Researcher: The target is a PqqD family peptide modification chaperone from Alphaproteobacteria: MTEFFSFVSKAEKIRCRPEEAGNHLLYNPRTDLLHIVDLRGKQIFDLCDGRAIDDVVREGCALFEGTASTVAAQQVLDFLCALKRRDLVVMR

The starting nanobody, numbered sequentially along its chain, is: QVQLQESGGGLVQAGGSLRLSCAVSGSISSFNRMGWYRQAPGKQREFVASIFGSDWTFYRDSVKGRFTISRDNAKNTVYLQMNSLKPEDTAVYYCNARGYLRLTSPSPLEYWGQGTQVTVSS

Co-folded model of the target and the binder:
């Protein structure tokens, strides 16, 4: 069985700048890649402060008005995995 | 279709300066990031500098304070001013353009120039 990560933090030295329509740019200097996220994505990224992943999922689900809670939870988890794949967060 | 053409490379003595230019043709409107990479023989291509818009810049630590990236949108040109050059700066320098990357996309839309040789003699 694959071990689950329990906690998530922003990776070191990630730079952020607001953009139009609530979008934000996340720059990773280690990869030289510039990512664009919408406001919800920025809000989920801001929750990644070392807290438990379960807490990020619970609080992130509140950002999905009109969405079934199991669908919202999976979308938060998928987004956290995408952040990890891009080295924008670290999980432990 | 976007084409990038570097110029300004050459041979220079240690301590000297060079200014690289990257002329951009075609449509640039889909690119928010311009940058420079370099590759010495037998080594991996490495990041040198990036500029987003006019003033959001990032540098490799070993060149910070010596190199300056800038951008003239009216001329569709990106510059790399290289001062206090050292023999370890010897490489082919490549201009690179990238657009935004949505988090789930497999790769960014990007283009590379053909490169310009910089040789710093001791």

Modeller: Every structure and binding outcome here is a computed prediction, not a measurement.

Researcher: Does F52I+F58G+Y100H, in CDR2 and CDR3, gain or lose affinity against the starting nanobody, our template?

Modeller: The template has no reliable pose, so the old contacts are unknown. The design loses predicted affinity. It also lacks a reliable pose, leaving the loss unexplained.

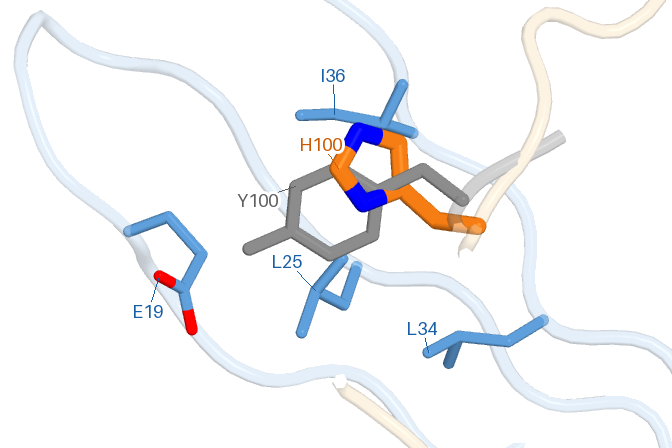
Y100H near target E19, L25, L34 and I36, with old side chains gray, new ones orange and target residues blue. Throughout, dashed lines are the polar contacts of just the one model drawn; the discussion ignores those that don't recur across predictions.

Researcher: If I introduce R33H+R98K+L101I, in CDR1 and CDR3 of that unplaced template, does binding go down?

Modeller: No, predicted binding rises sharply, and this becomes the template. A defined pose appears: H33 hydrogen-bonds to target D32, and K98 forms a salt bridge with it. I101 pairs its backbone with target L34 and I36 while resting against H35 and R86. Anchoring an aspartate and pairing with a strand plausibly fix the pose, though no replacement can take sole credit.

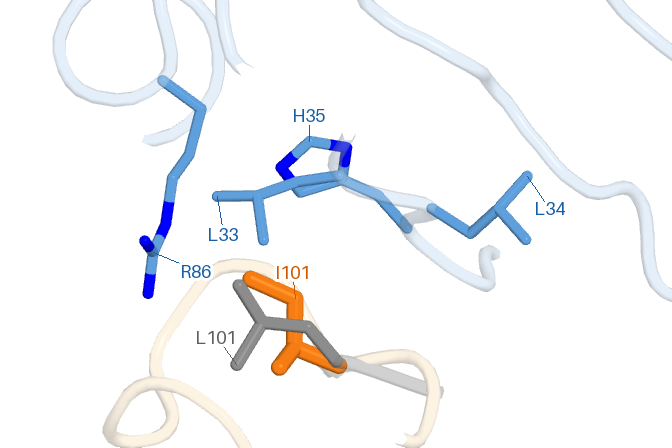
L101I with target L33, L34, H35 and R86.

Researcher: Binder F52 and Y100 cover target L25 and L34, Y100 also reaches I36, and K98 pairs with target D32. What's the likely effect of F52N+K98Y+Y100W?

Modeller: Likely a large loss in binding. The pose becomes uncertain, perhaps because the salt bridge is removed while both rings over the hydrophobic patch change.

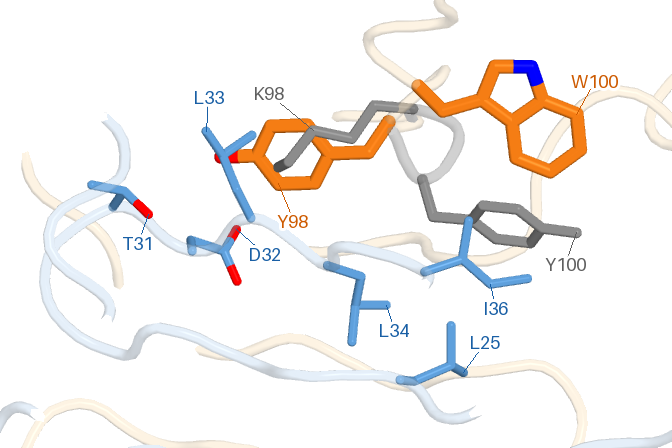
K98Y+Y100W laid onto the template's pose, with target L25, D32, L34 and I36.

Researcher: Imagine F52H+F58E+P106W. F52 covers the target's leucines, F58 lies against target R15 and Y27, and P106 grazes target R86. How would affinity compare?

Modeller: Lower than the template's, by prediction. H52 keeps both leucine contacts, E58 forms a salt bridge with target R15, and W106 meets target R85, but K98 loses packing against target D32. An exposed salt bridge may not repay the loss of two phenylalanines.

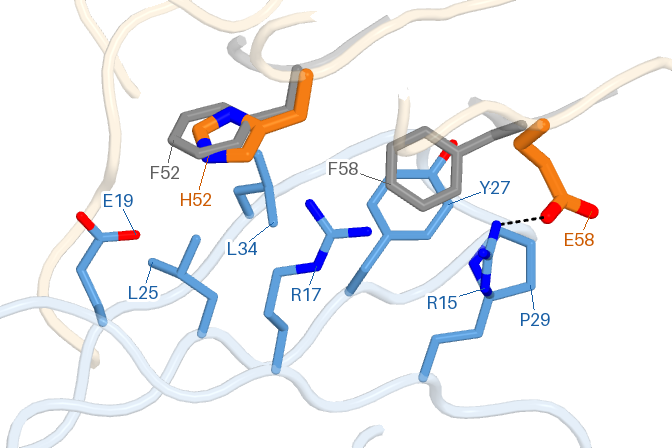
F52H+F58E with target R15, L25, Y27 and L34.

Researcher: Binder S50 hydrogen-bonds to target D32, while F52 and Y100 share the hydrophobic patch. Should I prioritize S50L+F52L+Y100N?

Modeller: No, predicted binding falls. The pose differs, with L50 on target L34, L52 on E19 and I36, and N100 on I36. Leucine cannot supply serine's hydrogen bond, and losing both rings probably loosens the original fit.

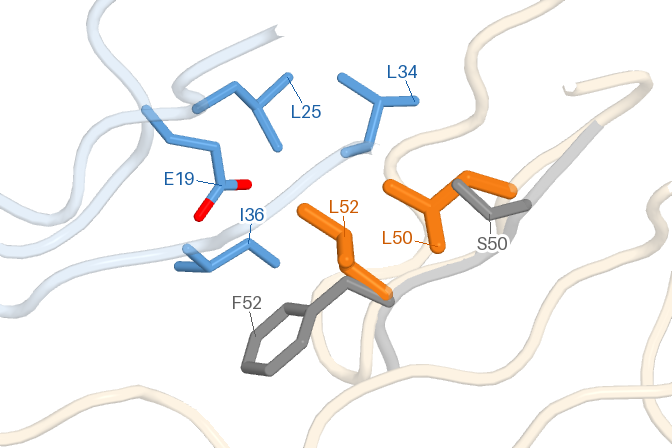
S50L+F52L, with the old binder laid onto the new pose, near target E19, L25, L34 and I36.

Researcher: L103 in CDR3 contacts target H35, V37, F79, L83 and R86, with a backbone hydrogen bond to R86. Does L103V gain or lose affinity?

Modeller: It gains a great deal of predicted affinity and becomes the template. V103 sits against target H35, A82 and L83, and binder S107 gains a hydrogen bond to target R86. The shorter side chain may let the loop settle better against the helix, despite touching fewer residues.

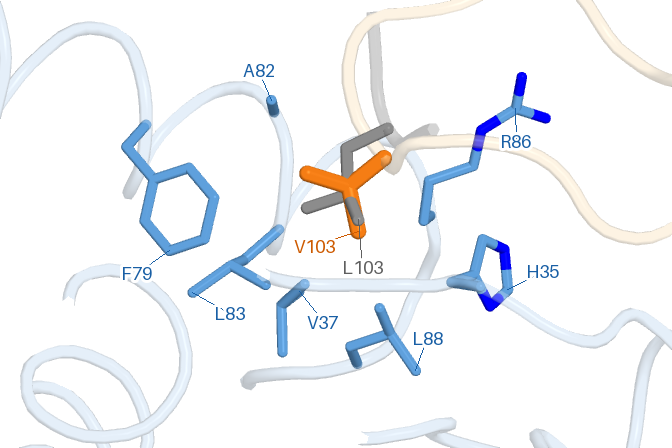
L103V with target H35, F79, A82, L83 and R86.

Researcher: F52 covers the leucines, V103 occupies that pocket, and P108 touches target L33. If I introduce F52S+V103F+P108A, does binding go down?

Modeller: Yes, it drops steeply in the prediction. The pose shifts, F103 moves to a site including target F64, V76 and F79, and binder H33 and Y37 lose their hydrogen bonds to target D32. Phenylalanine may be too large for the original pocket, though S52 and A108 also give up packing.

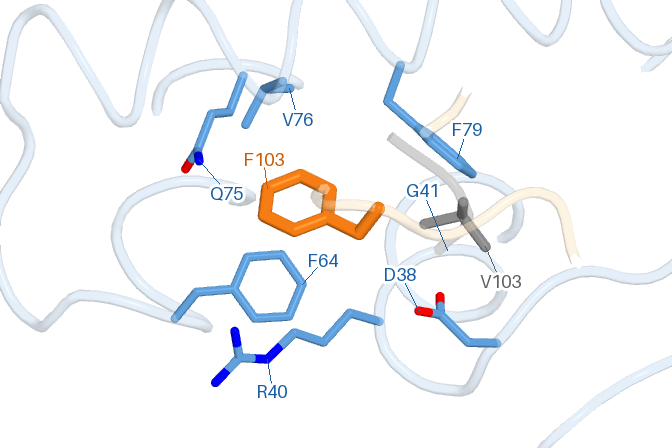
V103F, with the old binder laid onto the new pose, near target R40, F64, V76 and F79.

Researcher: Binder D55 and K98 form salt bridges with target R17 and D32, and I101 pairs with the target strand. What's the likely effect of D55S+K98A+I101D?

Modeller: Likely a large loss. No dependable pose remains. Both salt bridges are removed, and aspartate suits strand pairing less than isoleucine, so any of the three could contribute.

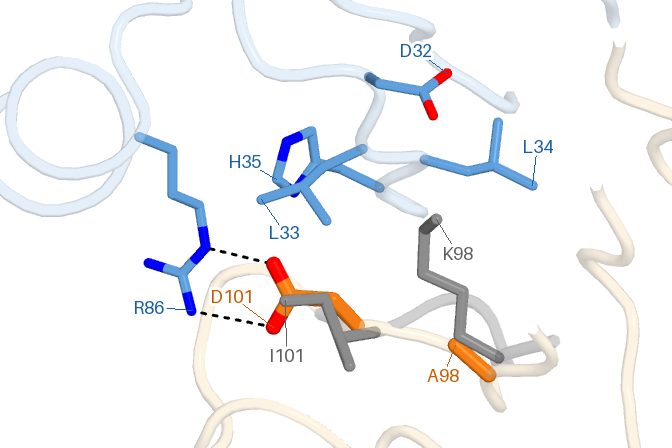
K98A+I101D with target D32, L33, L34 and H35.

Researcher: Consider T57V+F58V+P108L. T57's backbone bonds to target R15, F58 touches target R15 and Y27, and P108 meets target L33. How would affinity compare?

Modeller: Predicted affinity is much lower. The backbone bond and L33 contact survive, but V58 no longer reaches R15. Binder W56 also loses target L25, and S107 its bond to target R86, suggesting that both loops seat less well.

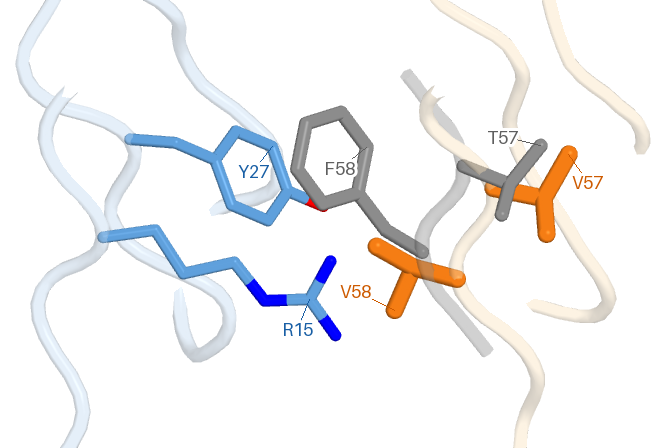
T57V+F58V with target R15 and Y27.

Researcher: Binder R102, T104 and P106 only brush target I36, A82 and R86, respectively. Should I prioritize R102I+T104N+P106G?

Modeller: No, predicted binding falls substantially. G106 gains a backbone bond to target R86, but S107 loses its own bond there, P108 leaves target L33, and K98 loses packing against target D32. Residues with little contact may still shape the loop, and glycine is far more flexible than proline.

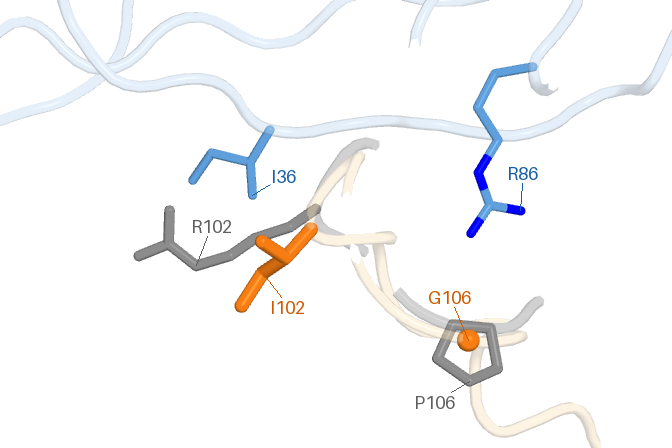
R102I+P106G with target I36 and R86.

Researcher: S50 and S107 hydrogen-bond to target D32 and R86, and Y100 covers target L25, L34 and I36. Does S50N+Y100Q+S107M gain or lose affinity?

Modeller: It loses much of its predicted affinity. N50 bonds to both target Y27 and D32, but Q100 retains only L34, and M107 trades the hydrogen bond for contact with target L33. Thinner coverage of the hydrophobic patch and the lost bond are plausible causes.

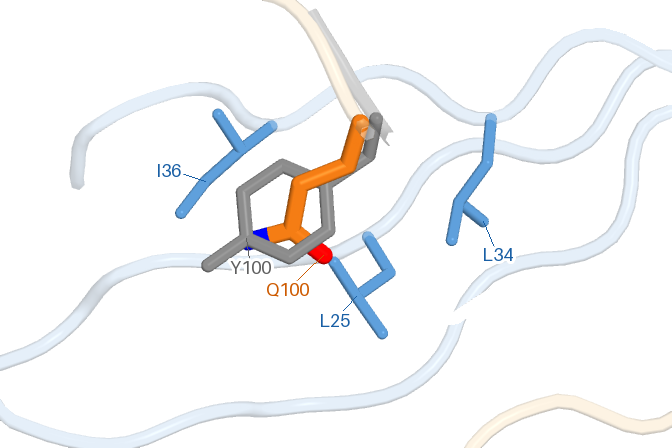
Y100Q with target L25, L34 and I36.

Researcher: V103 sits against target H35, A82 and L83, flanked by the lightly engaged R102 and T104. With R102D+V103I+T104N, does binding go down?

Modeller: Yes, the modelled binding drops. I103 reaches further, adding target F79, R86 and L88, while its neighbours stay peripheral. The contacts don't explain the loss, and the charge reversal at 102 could matter as much as the added bulk.

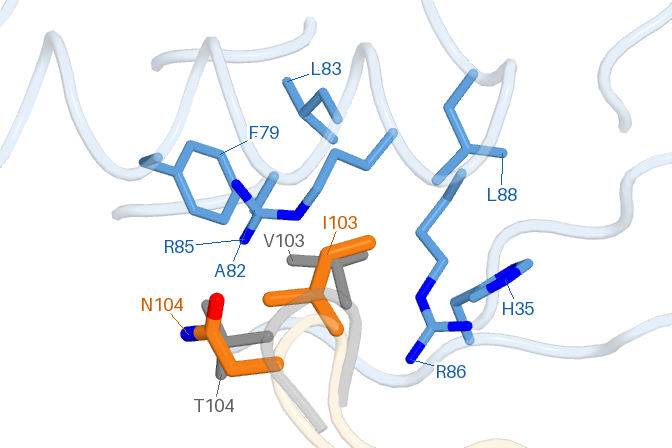
V103I+T104N with target H35, F79, A82, L83, R86 and L88.

Researcher: R102 and T104 make only glancing contact, and S105's backbone bonds to target R86. What's the likely effect of R102K+T104I+S105Y?

Modeller: Likely a large loss in binding. K102 rests on target I36 and Y105 keeps the backbone bond, but S107 loses its bond to R86 and K98 its packing against target D32. Larger side chains at 104 and 105 may distort the turn.

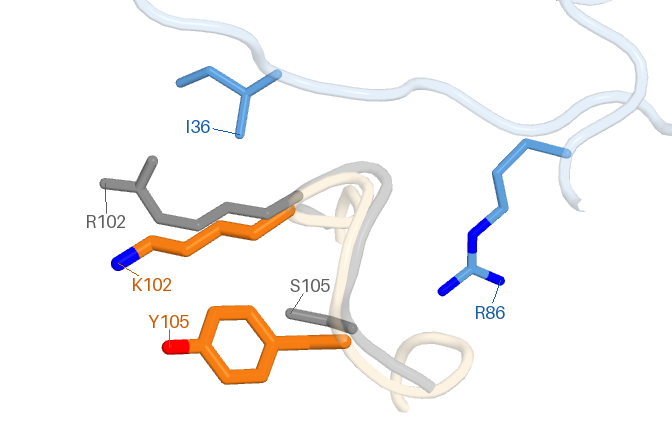
R102K+S105Y with target I36 and R86.

Researcher: Imagine changing only S105, with its backbone bond to target R86. How would S105N compare?

Modeller: Its predicted affinity is lower. The backbone bond persists, so the contacts offer no explanation. Serine's small size may suit this turn.

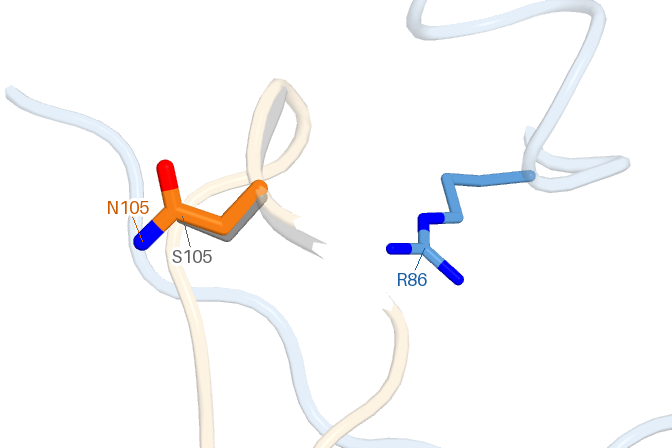
S105N with target R86.

Researcher: W56 in CDR2 spans target R15, C16, R17, L25 and L34. Should I prioritize W56Y?

Modeller: No, predicted binding falls sharply, and the pose becomes unreliable. This single replacement suggests that tryptophan's broad double ring bridges the arginines and leucines in a way tyrosine cannot.

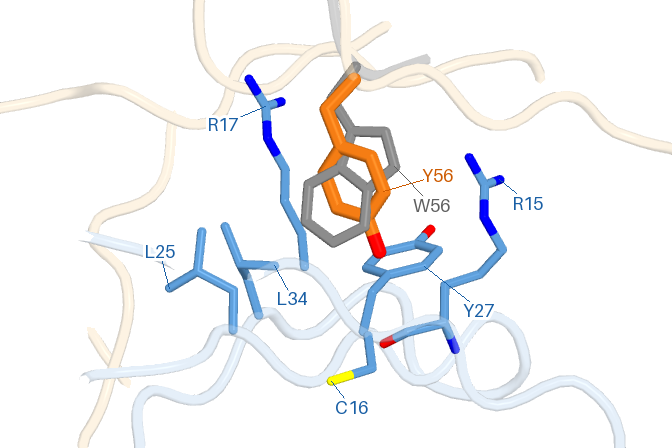
W56Y with target R15, C16, R17, L25 and L34.

Researcher: F31 in CDR1 has no lasting target contact, F52 covers target L25 and L34, and T104 grazes target A82. Does F31L+F52Y+T104S gain or lose affinity?

Modeller: It gains predicted affinity and becomes the template. Y52 keeps both leucine contacts and adds a hydrogen bond to target E19, while L31 and S104 remain as detached as their predecessors. The new hydroxyl is a plausible cause, but no design isolates it.

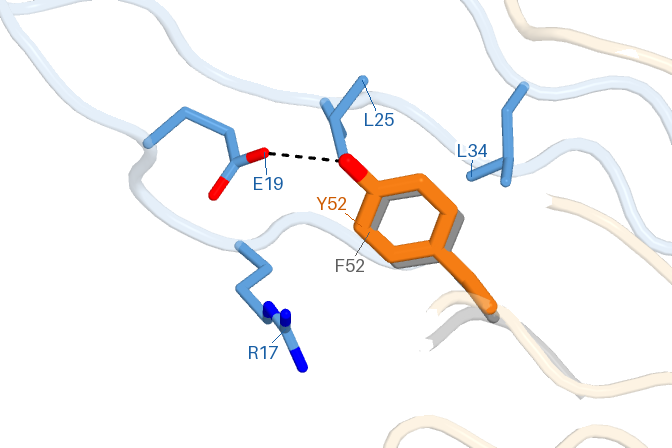
F52Y with target R17, E19, L25 and L34.

Researcher: Which design is best overall?

Modeller: That one, with a confident modelled interface and far better predicted binding than the start. It carries F31L+R33H+F52Y+R98K+L101I+L103V+T104S: QVQLQESGGGLVQAGGSLRLSCAVSGSISSLNHMGWYRQAPGKQREFVASIYGSDWTFYRDSVKGRFTISRDNAKNTVYLQMNSLKPEDTAVYYCNAKGYIRVSSPSPLEYWGQGTQVTVSS

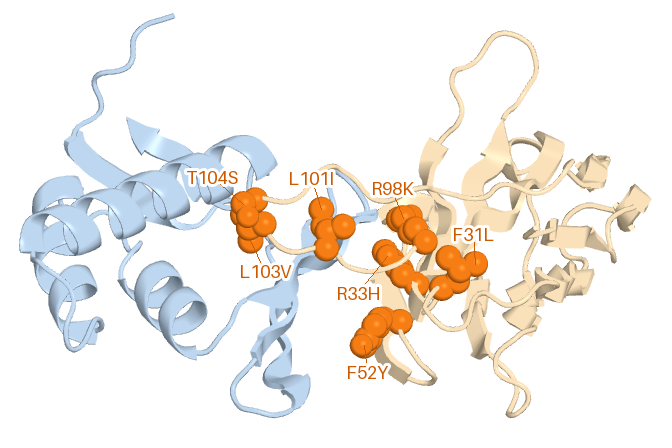
The final complex, with the target pale blue, the binder pale orange and side chains differing from the start as orange spheres.

Researcher: What does this target want from a binder?

Modeller: The predictions favor surrounding target D32 with hydrogen-bonding partners, here binder H33, Y37 and S50, plus the positive K98. They favor aromatic cover for the target's L25, L34 and I36 patch, shared among binder W56, Y100 and Y52, whose hydroxyl also reaches target E19. Alongside, binder D55 pairs with target R17, and F58 lies against target R15 and Y27.

In CDR3, they favor I101 pairing with the target strand, a compact valine at 103 against the helix, and serines at 105 and 107 bonding to target R86 through backbone and side chain.

They argue against shrinking W56 or enlarging 103 or 105. On the less certain evidence of combined replacements, they also argue against removing K98's charge, the aromatic rings or the CDR3 prolines. Extra contacts alone are a poor guide when those anchors loosen.